The starting design is a nanobody (VHH) that lays all three CDRs across a mostly helical face of a manganese transport regulator from Bacillales.

Target sequence: MVISANKEKYLIEIYSNQDNEGYTRVSDLAKSLQVSVPSVSKMAKKLKDEELIEFQRYKMIKLTEKGEEVCKHLLENRHVLVQFLRYIGVDEDKVENEVKSIENTFSRDVIHLIDRFLKNTSME

Starting nanobody: EVQLVESGGGLVQPGRSLTLSCAASGFRVESAYMGWYRQAPGKQRELVAAIELEYTYYADSVKGRFTISRDNAKNSIYLQMNSLRPEDTALYYCARMSPALSSGGVVWGQGTQVTVSS

Co-folded model of the target and the binder:
């Protein structure tokens, strides 16, 4: 599944900000992403149309099972890239920015090969 | 309301162990990007350990001595600190970090002091 970088940013932030009942407020998301509430609502409608969230226009977002699975995969892929950049010696204060620059560039297959490489290397 | 409350700091002798706790409210630690930071006098705040999903990170200075963990039922994270050294002396902060890299998304606790001294 190919998801735009902007959609991925929203999905990950929704996942991270879930309350104890699994809801994320539109207003909290807007503040966290530093965008307007109308912008969040517009993106939420797109994510709902893709069946990644349940969205009621009264301020609350909840990930679907599909949406949660997508979020977990995105975070797993990001962690593989973080580990790779650390392995090749990227300075810790630059790792996060470098990951942002590349995280939507590599296909899932390439990320999987990187993960396999890292696991084989750490076994040594 | 999102809150983080640290506990478990104190004065300990070098070589001893200490466990820090962080109780979270208003969000689920299970799905969050959580970390422990520390700030020694005259130094910048630094990331010590982090946990997201099943993945953990440790600063080189603490690898093999410190362990971050998460208890979803208690909505809490912990930092087990073994083989403590005087250079571990710092104010330790629990944080929920923003995966979207927005500075407005970071939530800090008030901190708990750890002092390692003979």
């Amino acid at each position: 599944m190919v998801i735009s970088a902007n959609k991925e940013k929203y999905l990950i932030e929704i996942y991270s900000n879930q309350d104890n009942e699994g809801y994320t407020r539109v207003s909290d998301l807007a503040k966290s992403l530093q965008v307007s509430v109308p912008s969040v609502s517009k993106m939420a409608k797109k994510l709902k149309d893709e069946e990644l969230i349940e969205f009621q226009r009264y301020k609350m977002i909840k990930l679907t099972e599909k949406g949660e699975e997508v979020c977990k995969h995105l975070l797993e892929n990001r962690h593989v890239l973080v580990q790779f950049l650390r392995y090749i010696g990227v300075d810790e204060d630059k790792v996060e920015n470098e990951v942002k620059s590349i995280e939507n560039t590599f296909s899932r297959d390439v990320i999987h090969l990187i993960d396999r490489f890292l696991k084989n290397t750490s076994m040594e | 309301e999102v809150q983080l409350v640290e506990s478990g700091g104190g004065l300990v002798q070098p070589g001893r162990s200490l466990t820090l706790s962080c109780a979270a409210s208003g969000f689920r630690v299970e799905s969050a990007y959580m970390g422990w930071y520390r700030q020694a006098p005259g130094k910048q705040r630094e990331l010590v350990a982090a946990i997201e999903l099943e993945y953990t990170y440790y600063a080189d200075s603490v690898k093999g001595r410190f362990t971050i963990s998460r208890d979803n039922a208690k909505n809490s994270i912990y930092l087990q600190m073994n083989s403590l050294r005087p250079e571990d002396t710092a104010l330790y902060y629990c944080a929920r970090m923003s995966p979207a890299l927005s500075s407005g998304g970071v939530v800090w606790g008030q901190g708990t002091q750890v002092t390692v001294s003979s």

Numbering runs sequentially along each chain, without antibody conventions. Structures and binding outcomes alike are computer predictions, reflecting a model's assessment of the interface rather than measurements.

In CDR1, R28 and S31 hydrogen bond to target Q18, and S31 also engages target Y15. CDR2 rests E52, L53 and Y55 along the target's K72 to H79 stretch, with Y57 reaching target R86 and E92. In CDR3, P99 and A100 sit against target K9, I12, E13 and S16. Each candidate is built on, and compared with, the best design so far, the incumbent.

The first candidate, Y55->T + Y57->W, ranks lower than the start. Binder Y55 had covered target E76 and H79, and Y57 had covered R86 and E92. The variant cannot be placed reliably, so it is unclear whether removing one ring or enlarging the other matters more.

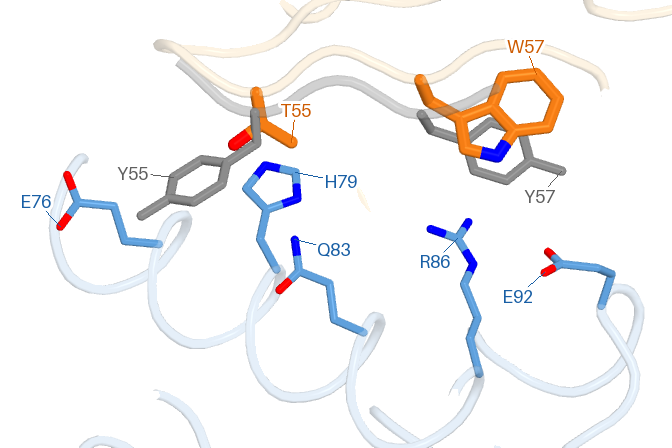
Y55->T and Y57->W near target E76, H79, R86 and E92, with old side chains gray, new ones orange and target residues blue. Only one of the repeated predictions is pictured each time, with dashes for its possible hydrogen bonds; the discussion ignores those that don't recur across predictions.

Y57->F + R96->H + A100->L + S102->G is predicted to be tolerated, ranking about level, so the start remains the incumbent. Binder F57 keeps the tyrosine's contacts, suggesting the hydroxyl is dispensable. H96 bonds to the backbone of target S16 instead of to N17. L100 still touches target K9 and E13 but loses the backbone hydrogen bond, and G102 lets go of target S32.

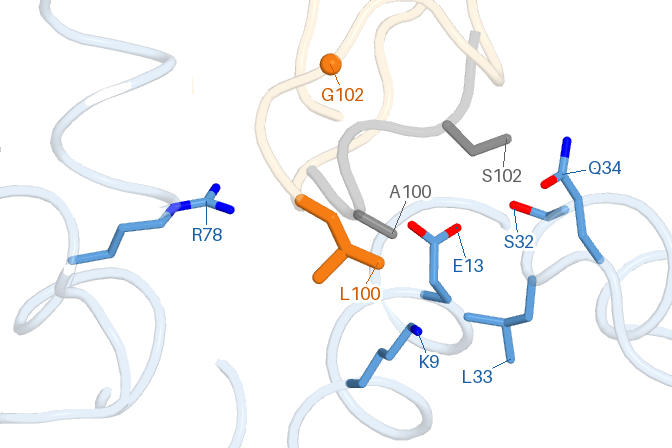
A100->L and S102->G beside target K9, E13 and S32.

With Y55->F + S102->P, the design ranks higher and becomes the incumbent. Binder F55 lies against target E76 and H79 just as tyrosine did. P102 exchanges serine's bond to the target S32 backbone for contact with target K100, while binder L101 moves from target E96 and K100 to L33. Proline may stiffen the loop in a shape that pairs these leucines, although neither substitution is tested alone.

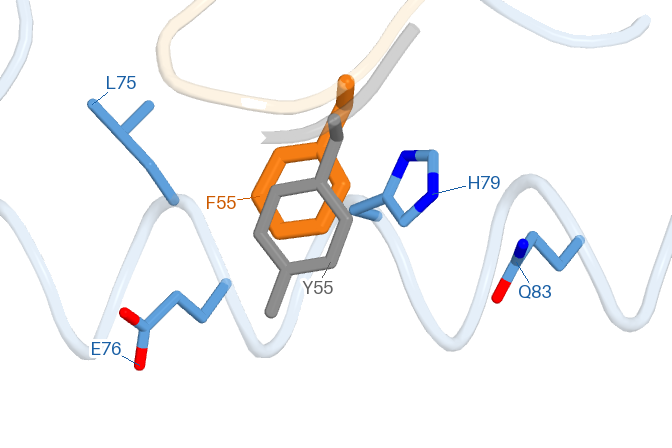
Y55->F against target L75, E76, H79 and Q83.

S103->N + G105->Y is computed to be favorable, and both substitutions carry forward. The old residues made backbone hydrogen bonds to target Q34 and S32. Now binder N103 has no lasting contact, while Y105 leans on target K31 and hydrogen bonds to it. Tyrosine suits lysine, offering a ring for its hydrocarbon stem and a polar hydroxyl, though N103 could contribute through loop shape.

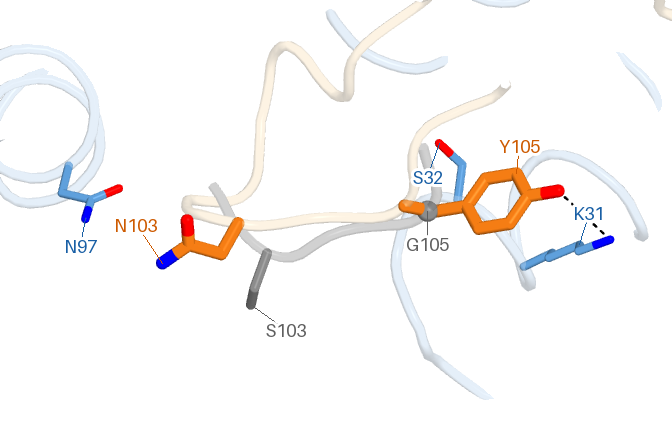
S103->N and G105->Y with target K31, S32 and N97.

G26->R + S31->G is predicted to diminish binding. Binder position 26 only grazes target D19 with either residue. Glycine at 31 gives up serine's hydrogen bonds to target Q18 and the Y15 backbone, and scarcely reaches the surface. That loss seems the likelier cause.

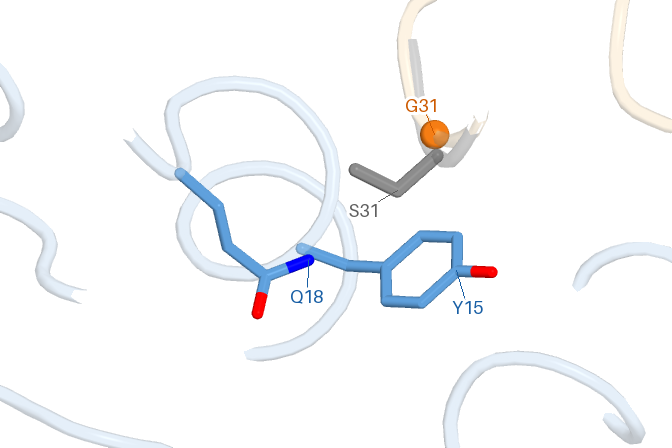
S31->G next to target Y15 and Q18.

The candidate S31->I + F55->H + P99->H + A100->W ranks far lower. Binder I31 touches target Y15 and Q18 without serine's hydrogen bonds, and H55 loses target E76. H99 leaves target I12, E13 and S16 for R78, E96 and K100, while W100 loses the backbone bond to target E13. The whole pose shifts, plausibly because the enlarged CDR3 tip no longer fits its old seat.

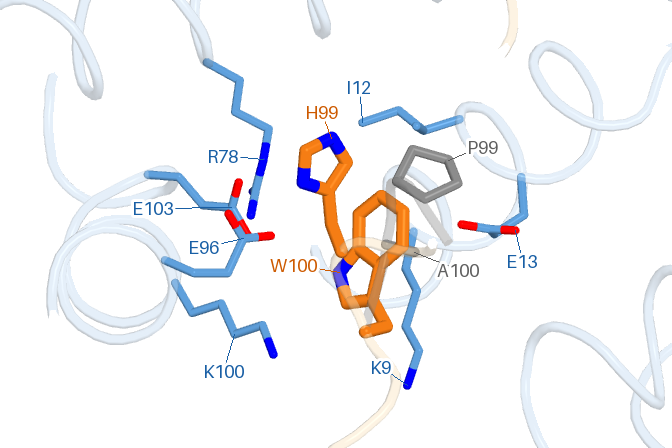
P99->H and A100->W among target K9, I12, E13, R78 and E96.

Y57->F + A100->D is predicted to be very damaging. No dependable pose emerges to show what becomes of the old contacts. Since F57 appeared in a tolerated candidate, suspicion falls on D100: it puts a negative charge where alanine nestled against target K9 and I12 and bonded through its backbone to the acidic E13.

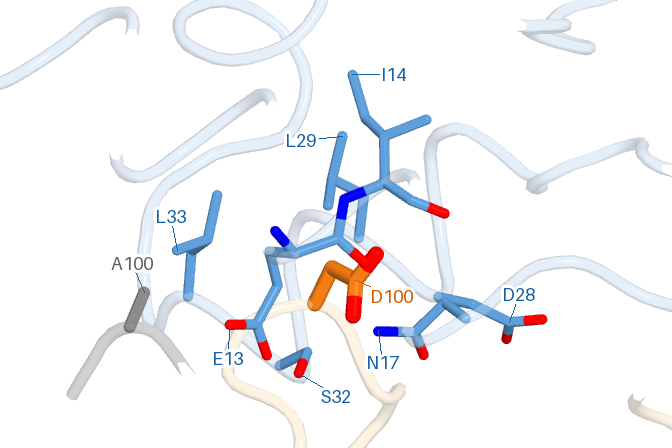
A100->D laid onto the earlier design's pose, near target E13, N17, S32 and L33.

R96->V + P99->Y also ranks far below the incumbent. Valine cannot reproduce the side-chain hydrogen bond from binder R96 to target N17, and tyrosine replaces a compact, rigid proline fitted against target I12, E13 and S16. Either could matter, but the variant's placement is too uncertain to tell.

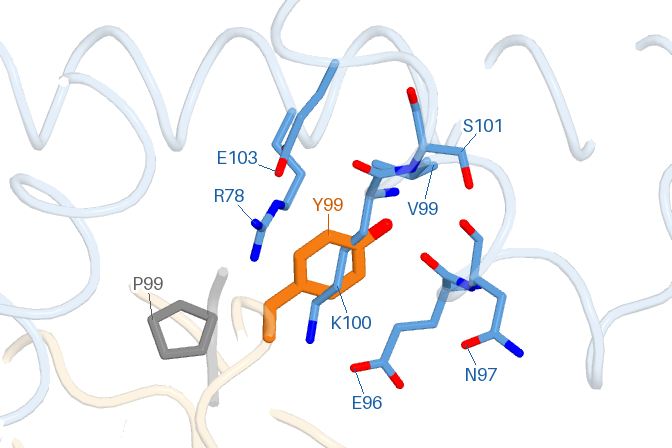
P99->Y superimposed on the earlier design's pose, with target R78, E96 and K100.

For E52->K + R96->K, the computed effect is unfavorable. Binder K96 preserves the bond to target N17. K52 still touches target L75, but the salt bridge that E52 makes with target R78 in the incumbent is gone. Reversing a charge beside arginine is a reasonable explanation, though binder P102 also slips off target N97 and K100.

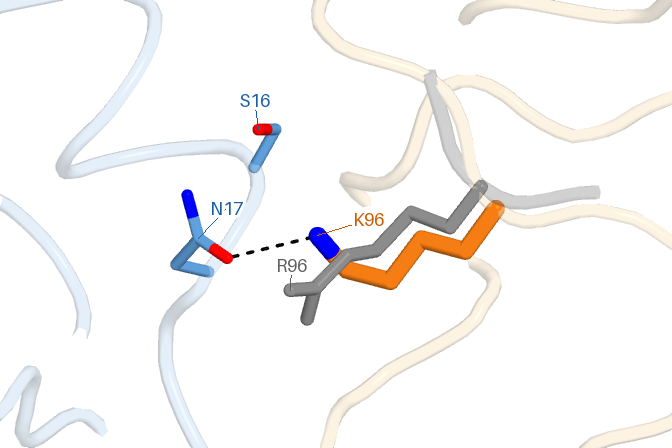
R96->K alongside target S16 and N17.

S31->T + A100->V + N103->G + Y105->H ranks lower. Binder T31 retains serine's interactions, and position 103 stays without a stable partner. V100 keeps touching target K9 and I12 but loses the backbone bond to E13, while H105 merely brushes target K31, which tyrosine had engaged closely. The contacts therefore point toward binder positions 100 and 105.

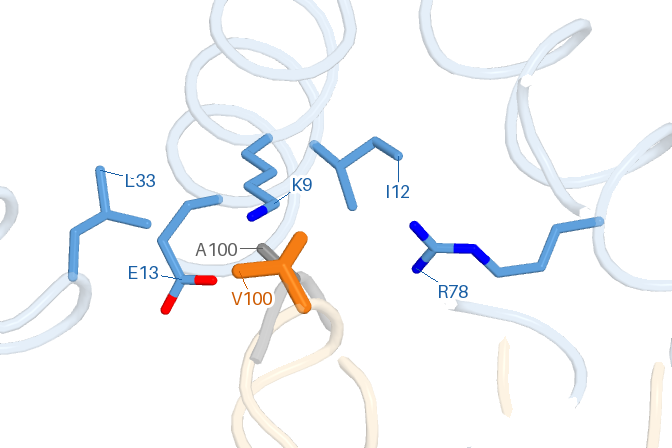
A100->V surrounded by target K9, I12, E13, L33 and R78.

Predicted binding drops sharply with S31->D + Y105->L, and the variant has no trustworthy pose. Chemically, aspartate cannot donate a hydrogen bond as serine can near target Y15 and Q18, and leucine lacks the ring and hydroxyl that binder Y105 offers target K31. Both may contribute.

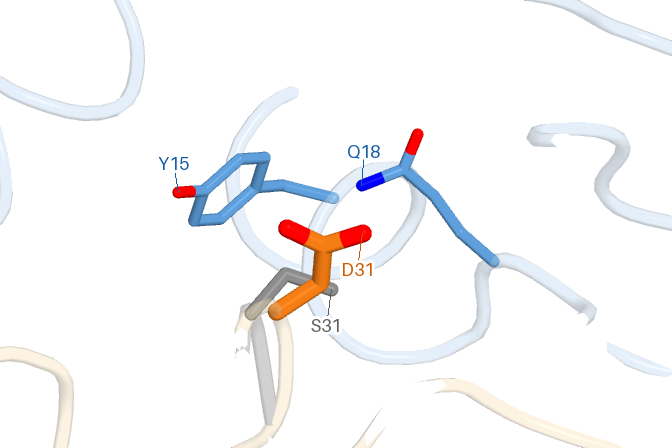
S31->D overlaid on the earlier design's pose, beside target Y15 and Q18.

G26->R + P99->L is computed to be unfavorable. Binder R26 now forms a salt bridge with target D28 but also approaches the positively charged target R25. L99 keeps much of proline's footprint and adds target L75, while binder F55 loses target E76. Repulsion or a looser loop might outweigh the gains, but the contacts do not settle it.

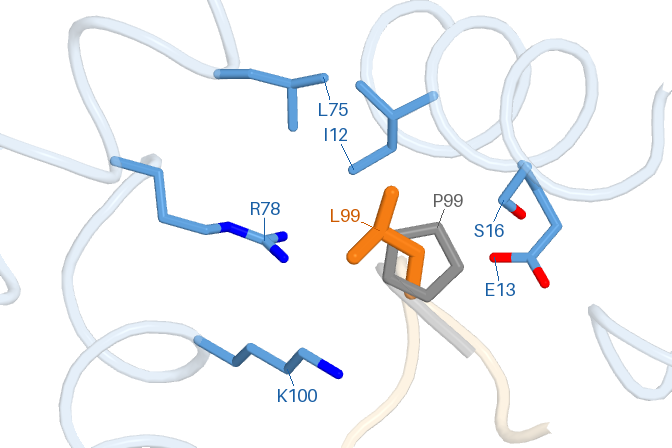
P99->L amid target I12, E13, S16, L75 and R78.

The pair A100->Y + L101->Y ranks below the incumbent. Both tyrosines preserve the old packing, Y100 on target K9 and I12 and Y101 on target L33 and Q34, and Y100 even adds a bond to target E103. The cost may lie farther along the loop, where binder P102 loses target N97 and K100 and Y105 loses its hydrogen bond to target K31.

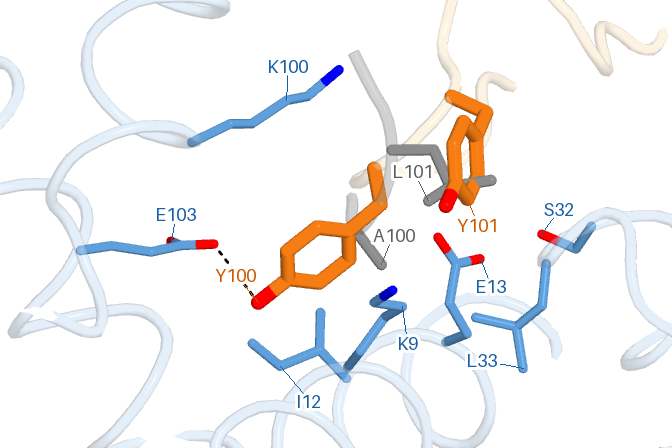
A100->Y and L101->Y with target K9, I12, L33, K100 and E103.

A100->S + P102->L is predicted to diminish binding greatly. Binder S100 abandons target K9, I12 and E13 and only skims R78. L102 still reaches target K100, but binder L101 moves from target L33 and Q34 to E96, and Y105 no longer bonds to target K31. This suggests that CDR3 loses its fit when the alanine and proline are replaced together.

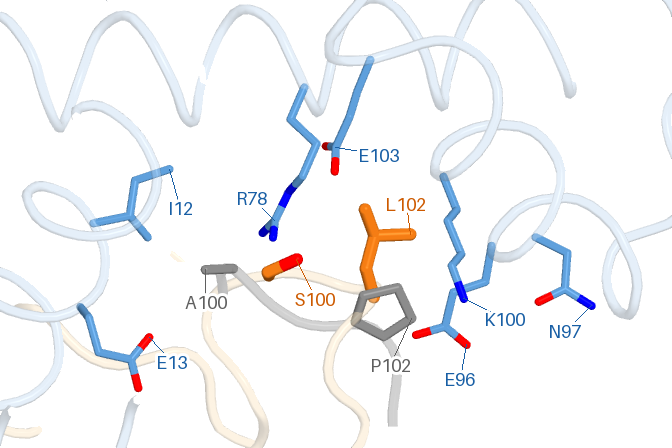
A100->S and P102->L near target I12, E13, R78, N97 and K100.

G26->N + F27->S + S31->T + Y33->R is predicted to be advantageous and takes over as the incumbent. Binder positions 26 and 27, previously in glancing contact, now make backbone hydrogen bonds to target N20. T31 holds on to target Y15 but drops the bond to Q18. R33 trades tyrosine's contact with target E96 for a backbone bond to target S16, despite bringing its charge close to target R78. Elsewhere, binder R96 gains packing against target N17, and P102 leaves target N97 and K100. A better-seated CDR1 backbone may explain the gain, but no single substitution can be credited.

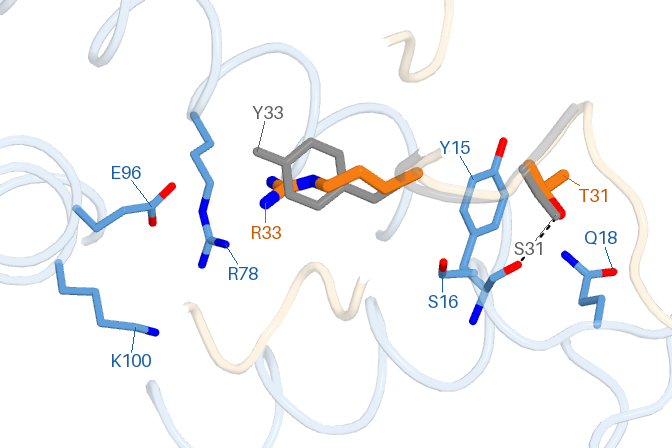
S31->T and Y33->R with target Y15, S16, Q18, R78 and E96.

That candidate is the best overall, ranking far higher than the start with a confidently predicted interface. It carries G26->N + F27->S + S31->T + Y33->R + Y55->F + S102->P + S103->N + G105->Y.

Final nanobody: EVQLVESGGGLVQPGRSLTLSCAASNSRVETARMGWYRQAPGKQRELVAAIELEFTYYADSVKGRFTISRDNAKNSIYLQMNSLRPEDTALYYCARMSPALPNGYVVWGQGTQVTVSS

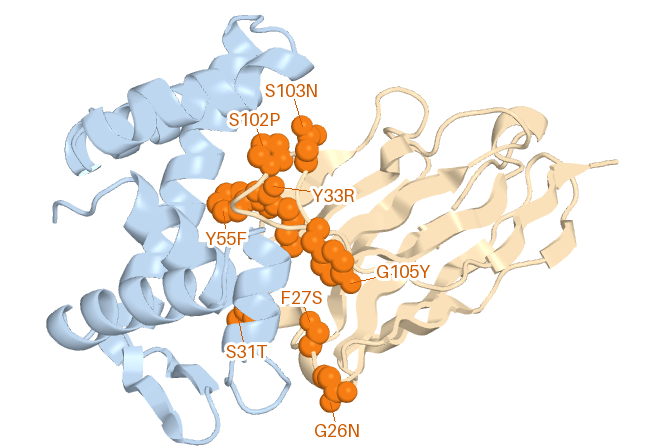
The whole final complex, with the target pale blue, the binder pale orange and side chains that differ from the start as orange spheres.

For this target, the predictions favor a compact CDR3 tip, with P99 and A100 against target K9, I12, E13 and S16, flanked by hydrogen bonds from S98 to target E13 and from R96 to target N17. Beyond the tip, they favor a hydrophobic L101 beside target L33, proline at 102 and tyrosine at 105 against target K31. In CDR1, the preference is for serine or threonine at 31 next to target Y15, and a backbone able to bond with target Q18 and N20. In CDR2, it is for an acidic E52 near target R78 and H79, leucine at 53 on target Y15 and L75, and phenylalanine or tyrosine at 55 and 57, over target H79 and R86 respectively.

The predictions argue against glycine, isoleucine or aspartate at binder 31, lysine at 52, replacing P99 or Y105, and aspartate or serine at 100. Larger residues at 100 never appear in an improved design, although leucine is tolerated in one. Because every candidate combines substitutions, these preferences are inferences about each position, and new contacts should always be weighed against those lost elsewhere in the loop.